# An antibody Fv against a Synechococcus GRAM domain

Target, a GRAM domain-containing protein from an unclassified Synechococcus (possibly one domain of it): MQTKLEAGEAILRKSPANHQRGIEAVGGRLYLTQQRLIFEAHAFNVQTGATVVPLPSITALRKDWTLLFGAIPVFPNCLVVSSQAGEDNRFTLFRRTPWIEEIQKLKGMT

Starting Fv, with heavy (HC) and light (LC) variable domains: VH: QVQLKESGPGLVQPSQTLSLTCTVSGFSLTNDVFNWVRQATGRGLEWMGGVFNEELMKYNSALKSRLTITRDTSKSQVFLKMHSLQSEDTATYYCARQLIDDDDPRFGFDAWGQGTTVTVSS VL: DIQMTQSPASLSASLGETVTIECRASEDYIFFVAWYQQKPGKSPQLLIYNIDELETGVPSRFSGSGSGTQYSLKINSLQSEDVASYFCQHLFGTHWTFGGGTKLELK

Predicted structure:
Amino acid sequence: MQTKLEAGEAILRKSPANHQRGIEAVGGRLYLTQQRLIFEAHAFNVQTGATVVPLPSITALRKDWTLLFGAIPVFPNCLVVSSQAGEDNRFTLFRRTPWIEEIQKLKGMT
Amino acid sequence: QVQLKESGPGLVQPSQTLSLTCTVSGFSLTNDVFNWVRQATGRGLEWMGGVFNEELMKYNSALKSRLTITRDTSKSQVFLKMHSLQSEDTATYYCARQLIDDDDPRFGFDAWGQGTTVTVSS
Amino acid sequence: DIQMTQSPASLSASLGETVTIECRASEDYIFFVAWYQQKPGKSPQLLIYNIDELETGVPSRFSGSGSGTQYSLKINSLQSEDVASYFCQHLFGTHWTFGGGTKLELK
Repeated sequence: MQTKLEAGEAILRKSPANHQRGIEAVGGRLYLTQQRLIFEAHAFNVQTGATVVPLPSITALRKDWTLLFGAIPVFPNCLVVSSQAGEDNRFTLFRRTPWIEEIQKLKGMT
Repeated sequence: QVQLKESGPGLVQPSQTLSLTCTVSGFSLTNDVFNWVRQATGRGLEWMGGVFNEELMKYNSALKSRLTITRDTSKSQVFLKMHSLQSEDTATYYCARQLIDDDDPRFGFDAWGQGTTVTVSS
Repeated sequence: DIQMTQSPASLSASLGETVTIECRASEDYIFFVAWYQQKPGKSPQLLIYNIDELETGVPSRFSGSGSGTQYSLKINSLQSEDVASYFCQHLFGTHWTFGGGTKLELK
């Protein structure tokens, strides 16, 4: 993991994932901490940084199909994370339910 | 347990249309994805396409122009029609299932038919 | 087009050896990967789903691994019933693409 965690912040869950950014899809790893979701692409050069979604900013979580180019259904394995910033973050995961439950639990504690 | 069985003609003429049926028996969920995969003798596996539901089908781009895959859920059958057969279409044709778990879909074809051999005469 | 390169195309090994079969994608778009065993005259059978999970009834001497563009099937302690062809499979876009296969024989 390249992203620096804050004091007292720990990785609670991690998984291989795809992240869709507009029409692009990139492979990487998704991490859950007490504070945020962190996506790190596999990219050869990791200096481009990570995608971070603070848990308080999350407005909705839902299951959906993974879409190619934002439109073409591929497989029903997508977790959609809606946030206050407006754009959805779409992650392809092997197991979505544990992620949804744990995020909801962490948000309820806050 | 789900069981899959392919049926159709064993010998066809060039430029004819191939019609194959996959009969699905045993336990099967309505959300399961059914696929056609072919294999020429001594060759690898080629995914031809799949039917996700009665409105959603996906095709190998190389075959798309002459291939139709459909599903009749009430008869537990999946169909393949392929036009303009050539000798390169000689192969064993398999029906295969992708199980769709509502929570955690598994990527892989977990059930296969025994296959049906189609020869396109030269 | 995404190309899958499966290697080696053929492999001879002795009983009790550990063998590794590799599958490489031409793009670094993440894939869900499955592995199949096909014995002569038989249909393919699922060995590994979701990169590294064993299908029910598959011996623990089989294992899958990989990430990014590189994926492997390992067979520890090769047995005579493992003589077969092996195929990787991945999803790219809406296509389920198979590797070219590896024919495994005993020495």

The target site combined aromatic side chains (Trp65, Phe75, Phe94), basic ones (Lys63, Arg95, Arg96) and a strand carrying Pro16, Ala17 and Asn18. Residues are numbered sequentially along each chain, not by an antibody scheme, and those without an HC or LC label belong to the target. All structures and changes in binding were computed, and none was measured experimentally.

## The aromatic patch and its basic rim

The first candidate changed LC Phe32, which lay against Asn77, Thr92 and Phe94, to Ala. The mutation was predicted to be advantageous and was kept. Ala32 still touched Phe94, while HC Phe107 gained contact with Phe75 and Phe94. Removing one ring may have made room for another.

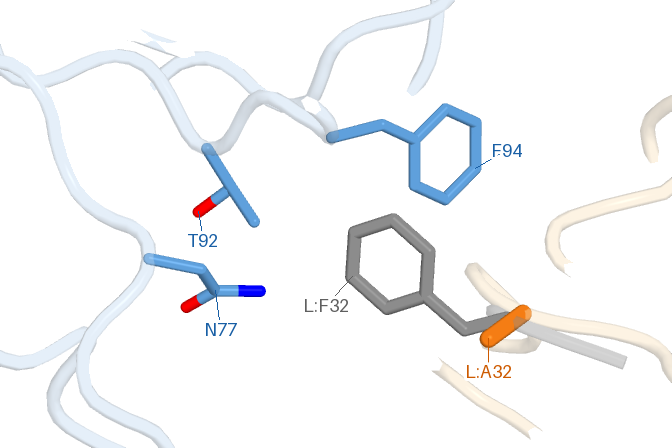
LC Phe32 to Ala beside Asn77, Thr92 and Phe94, with the old side chain gray, the new one orange and target residues blue. These views use one predicted model apiece and draw its polar contacts as dashes; the discussion ignores those that don't recur across predictions.

Next came HC Asp102 to Ser with HC Arg106 to Ile. The aspartate had a backbone hydrogen bond to Arg96, and the arginine grazed Phe75. Predicted binding hardly changed, and the pair was dropped. Neither new residue held a steady contact, but HC Asp103 and HC Asp104 formed hydrogen bonds to Arg96, perhaps compensating.

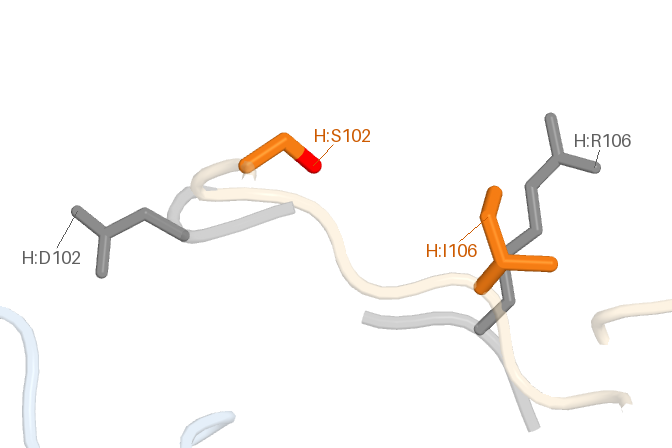
HC Asp102 to Ser and HC Arg106 to Ile, with no target residue close enough to draw.

LC Glu53 to Arg and LC Trp96 to Tyr altered a salt bridge partner of Arg95 and a ring resting on Phe75. This candidate was a poorer predicted binder, and the model could not place it reliably. A positive charge facing Arg95 was a plausible cause, although the smaller ring could also have contributed.

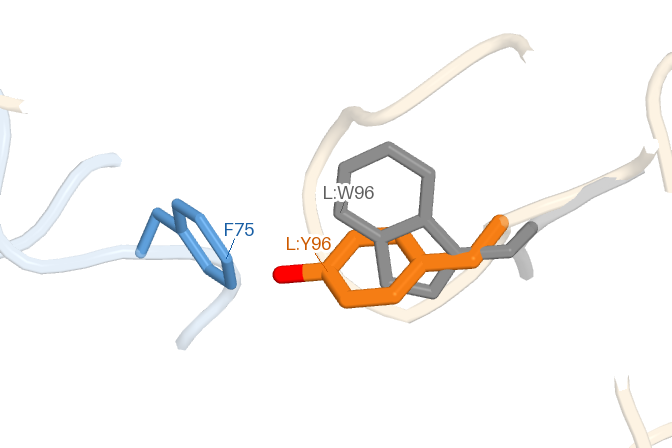
LC Trp96 to Tyr near Phe75, overlaid on the earlier pose.

HC Asp102, with its backbone bond to Arg96, was then changed to Leu, alongside LC Tyr49 to Gln at a framework position without steady contact. The calculation tolerated the pair, but it was not retained. Leu102 kept the bond and lay against Lys63, Asp64 and Pro76, while HC Asp103 lost its salt bridge to Lys63. Gains and losses may have cancelled.

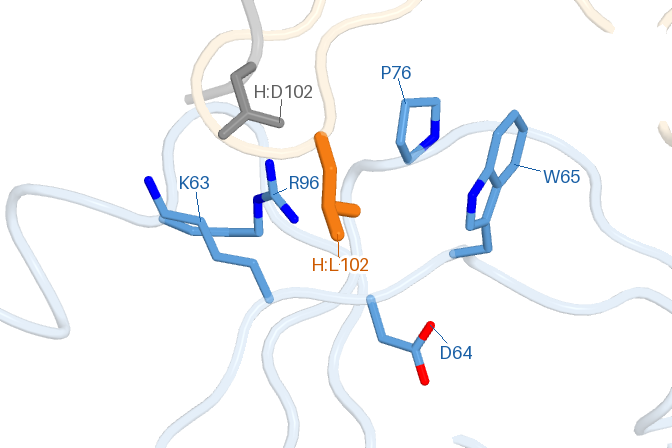
HC Asp102 to Leu among Lys63, Asp64, Trp65, Pro76 and Arg96.

## The light chain loops and their surroundings

LC Phe31 to His was combined with LC Asn50 to His. The phenylalanine had covered Ala17, Asn18 and Thr92 through Phe94, and the asparagine had touched Phe94. The predicted effect was positive, making this the best design so far. His31 only brushed Phe94, His50 lay against it, and HC Asp102 gained hydrogen bonds to Lys63 and Thr97. The heavy chain may have been seated better, though this candidate could not separate the two mutations.

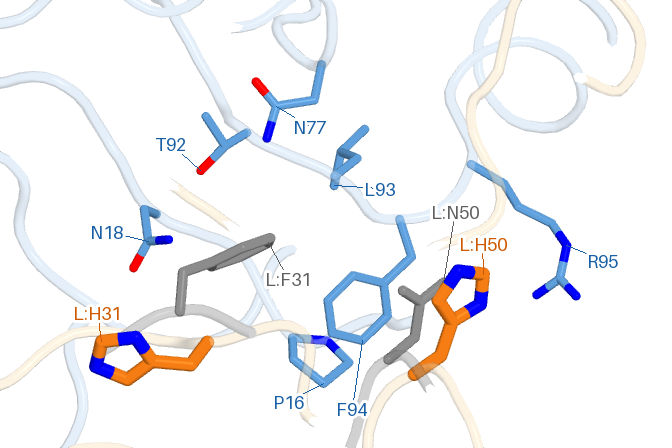
LC Phe31 to His and LC Asn50 to His near Asn18, Thr92, Phe94 and Arg95.

LC Thr94, in marginal contact with Val74, became Leu. The model registered essentially no change, so Thr stayed. Leu94 reached Leu68, but this extra hydrophobic contact apparently added little.

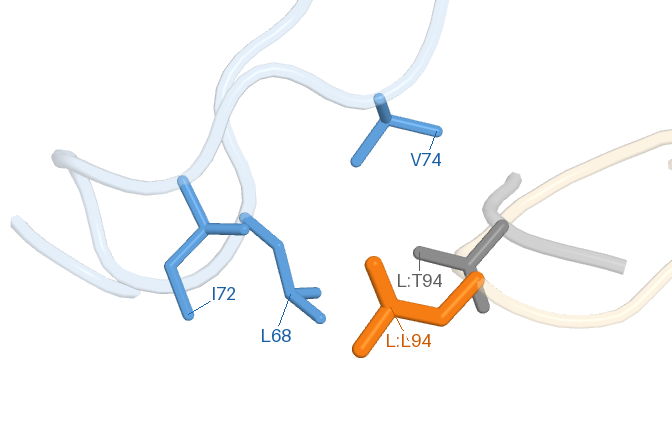
LC Thr94 to Leu near Leu68, Ile72 and Val74.

LC Ile30 to Gly removed a side chain nestled among Pro16, Ala17, Asn18, Gly27 and Phe94. The calculation disfavored it. The backbone hydrogen bond to Asn18 survived while the packing disappeared, suggesting that this surface needed nonpolar bulk as well.

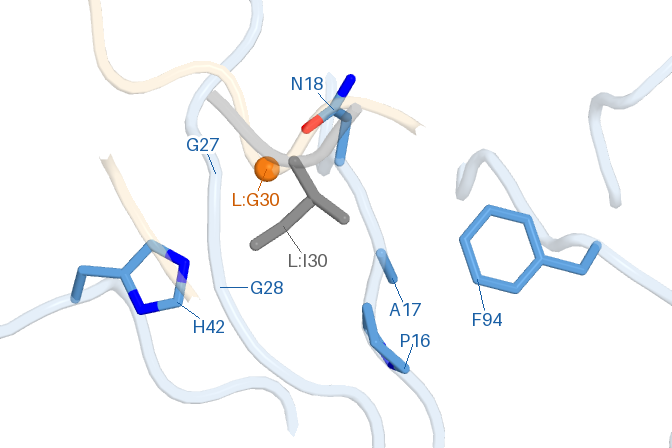
LC Ile30 to Gly beside Pro16, Ala17, Asn18, Gly27 and Phe94.

Another candidate paired HC Glu54 to Lys, at a position without steady contact, with LC His31 to Phe, restoring the original ring where histidine had skimmed Phe94. By the model, it was much less likely to bind. Lys54 found no partner, Phe31 merely grazed Asn18, and HC Asp102 and HC Asp104 lost hydrogen bonds to Thr97. The ring may have fitted poorly in its altered surroundings, but neither mutation was tested alone.

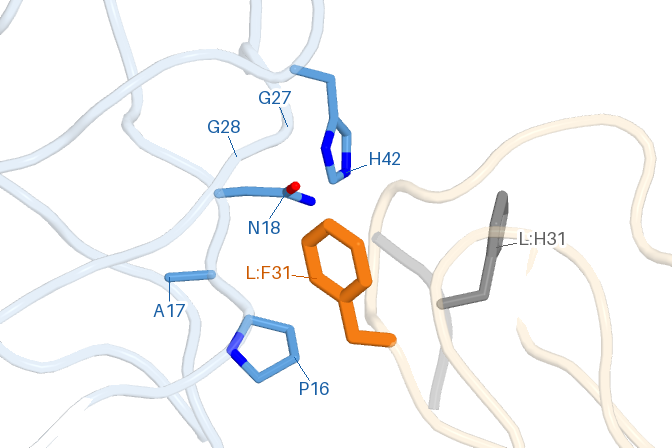
LC His31 to Phe near Pro16, Ala17, Asn18 and His42.

## CDR-H3 and the neighbors of Phe94

HC Asp104, which touched Arg95, formed a salt bridge with Arg96 and hydrogen-bonded to Arg96 and Thr97, was changed to Ala. This was predicted to be severely damaging. Ala104 scarcely reached Arg95, the binder shifted, and HC Asp102 and HC Asp103 lost backbone bonds. The carboxylate had probably anchored the loop at the start of the target helix.

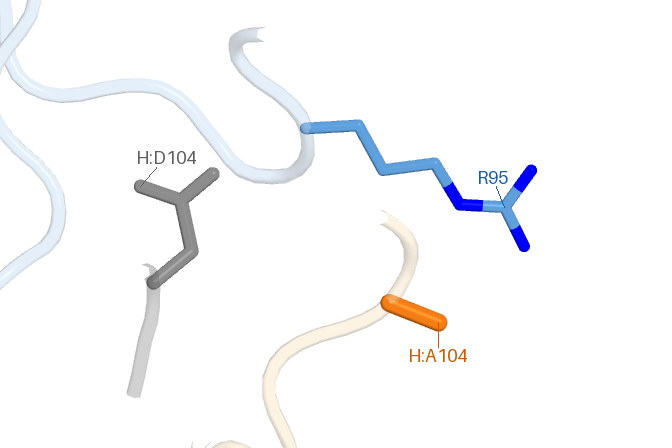
HC Asp104 to Ala near Arg95, with the old binder overlaid on the new pose.

HC Lys58 to Val and LC His50 to Asn replaced a hydrogen bond donor to the Val74 backbone and a ring lying on Phe94. The predicted effect was strongly negative, and no dependable pose emerged. Valine's side chain cannot donate that bond, which may explain part of the loss.

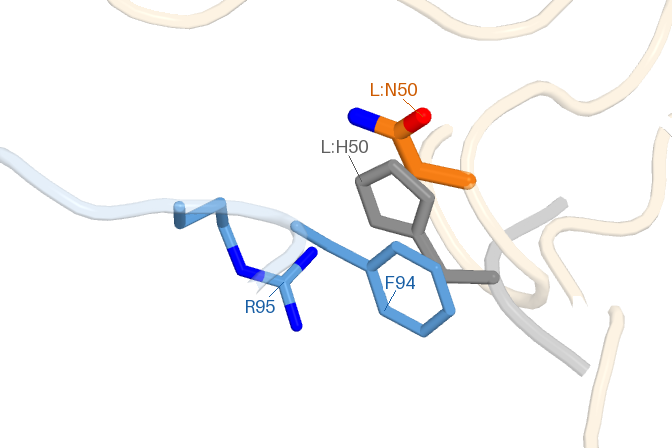
LC His50 to Asn, from the paired mutations, beside Phe94 and Arg95.

LC His50 to Asn was then made alone, at the same Phe94 contact. The candidate was a poorer predicted binder, though less so than the pair, implying an added cost from HC Val58. Asn50 still touched Phe94, but HC Asp102 lost its bonds to Lys63 and Thr97. Histidine therefore seemed useful, perhaps by supporting the arrangement of CDR-H3.

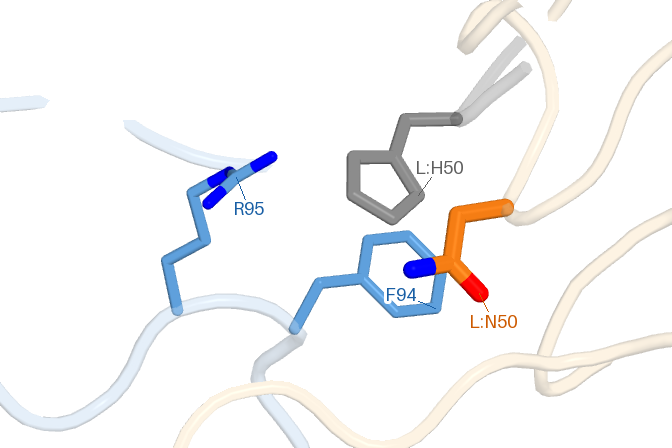
LC His50 to Asn alone, beside Phe94 and Arg95.

LC Ile30 to Arg, on the surface around Pro16 and Ala17, was combined with LC Tyr49 to Asn, where tyrosine had brushed Arg95. The calculation heavily disfavored this candidate and left its placement uncertain. A long, charged side chain probably suited the isoleucine's niche poorly, although Asn49 may have shared the blame.

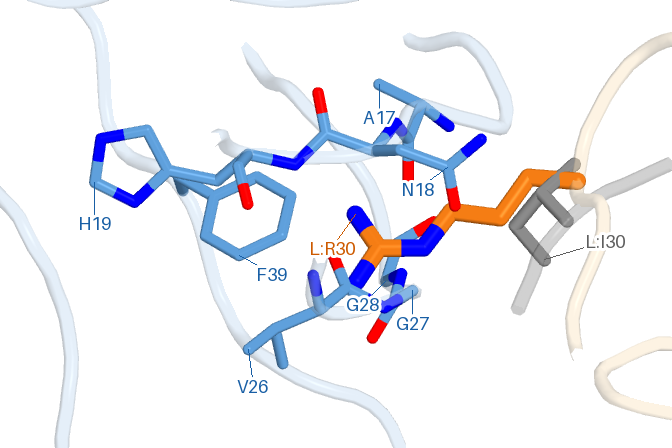
LC Ile30 to Arg near Ala17, Asn18, Gly27 and Phe39, overlaid on the earlier pose.

HC Phe52 to Ile and LC His50 to Arg changed residues resting on Phe75 and Phe94, respectively. The model judged the result less likely to bind. Ile52 touched Trp65 and Phe75, while Arg50 kept the Phe94 contact but pressed against Arg95. Repulsion between the arginines was a possible cause.

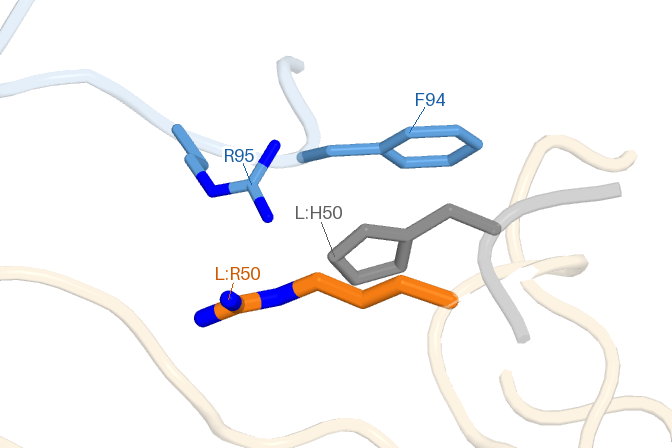
LC His50 to Arg beside Phe94 and Arg95.

HC Pro105, in light contact with Pro76, Phe94 and Arg96, became Ser. The predicted damage was large. Ser105 only grazed Phe94, the pose moved, and HC Asp103 and HC Asp104 lost hydrogen bonds to Arg96. A small polar residue may have supplied neither the loop constraint nor the nonpolar surface useful here.

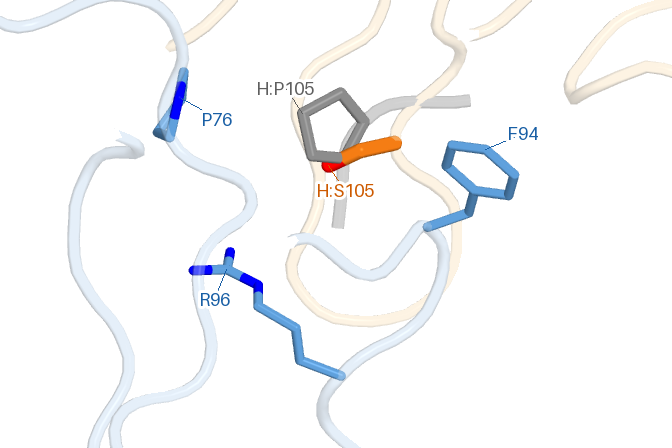
HC Pro105 to Ser near Pro76, Phe94 and Arg96.

HC Asp104 to Glu lengthened the acid bonded to Arg96 and Thr97, and came with LC His50 to Asn at Phe94. The predicted effect was negative. Glu104 made no steady contact, suggesting that reach mattered as well as charge. However, Asn50 had been unfavorable alone, so the cost of glutamate remained unclear.

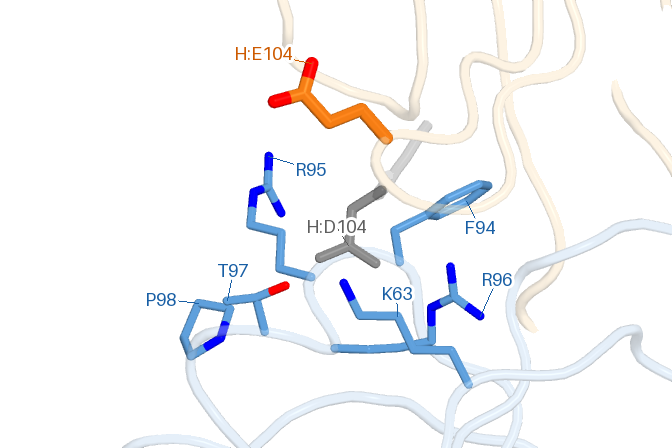
HC Asp104 to Glu near Lys63, Arg95, Arg96 and Thr97.

HC Asp104 to Gly removed that acid altogether, while HC Phe107 to Tyr added a hydroxyl to a ring touching Phe75, Asn77 and Phe94. This was a far poorer predicted binder. Tyr107 hydrogen-bonded to Asn77 and HC Asp103 engaged Arg95 and Arg96, but Gly104 made only glancing contacts. As with alanine, the missing carboxylate was the likely problem.

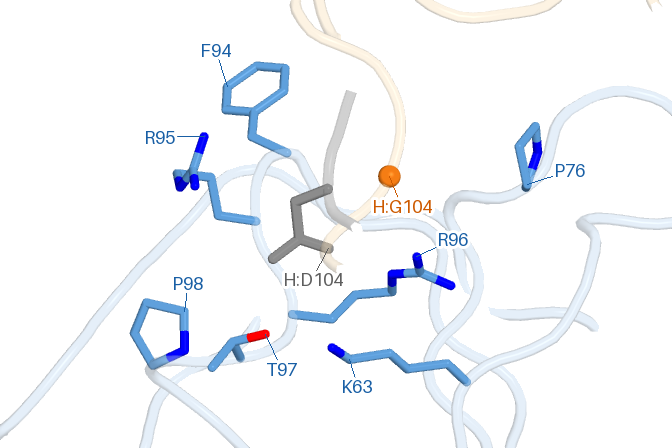
HC Asp104 to Gly near Pro76, Arg95, Arg96 and Thr97.

HC Glu54 to Lys, still without a target partner, was paired with HC Pro105 to Val, where proline had skimmed Pro76, Phe94 and Arg96. The calculation favored this candidate, and both mutations were kept. Val105 lay against Phe75 and HC Asp103 regained its salt bridge to Lys63, although hydrogen bonds to Thr97 were lost. Valine's nonpolar branches offered a plausible explanation, but a contribution from Lys54, which made no steady contact, could not be excluded.

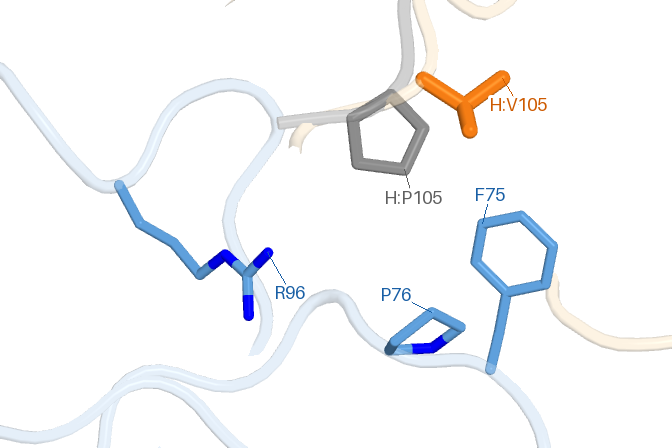
HC Pro105 to Val beside Phe75, Pro76 and Arg96.

## The assembled interface

That candidate was the best overall, carrying LC Phe31 to His, LC Phe32 to Ala, LC Asn50 to His, HC Glu54 to Lys and HC Pro105 to Val. It was a much better predicted binder than the starting Fv, with an interface modelled at moderate confidence.

Final sequence: VH: QVQLKESGPGLVQPSQTLSLTCTVSGFSLTNDVFNWVRQATGRGLEWMGGVFNKELMKYNSALKSRLTITRDTSKSQVFLKMHSLQSEDTATYYCARQLIDDDDVRFGFDAWGQGTTVTVSS VL: DIQMTQSPASLSASLGETVTIECRASEDYIHAVAWYQQKPGKSPQLLIYHIDELETGVPSRFSGSGSGTQYSLKINSLQSEDVASYFCQHLFGTHWTFGGGTKLELK

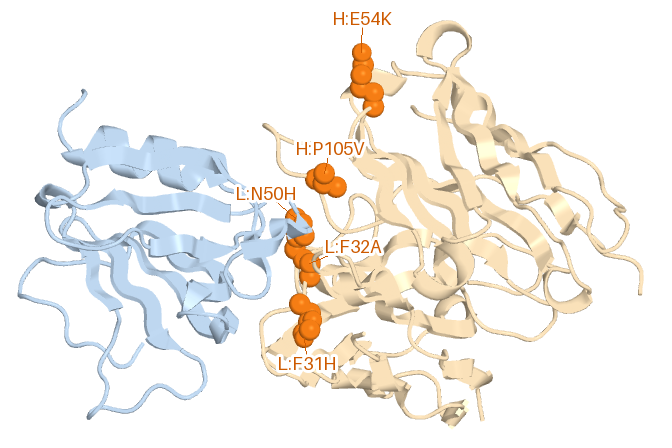
The final complex, with the target pale blue, the binder pale orange and the mutated side chains as orange spheres.

## What this target wants from a binder

The predictions favored nonpolar cover for the two central phenylalanines. Phe75 was met by HC Phe52, HC Val105, HC Phe107 and LC Trp96, and Phe94 by LC Ala32, LC His50 and LC Ile51. Fit seemed to matter more than size, since Ala outperformed Phe at LC 32. Histidine was the preferred residue at LC 50 and accompanied a gain at LC 31, while LC 30 favored a hydrophobic side chain against Pro16 and Ala17.

At the basic rim, the calculations favored acids, above all HC Asp104 at Arg96, supported by HC Asp103 at Lys63 and LC Glu53 at Arg95. HC Lys58 supplied a hydrogen bond to the target backbone that appeared worth preserving.

The predictions argued against removing the acid at HC 104, placing Ser at HC 105 or stripping the side chain from LC 30. On the weaker evidence of paired mutations, they also discouraged Arg at LC 30 and new positive charges facing Arg95 from LC 50 or LC 53.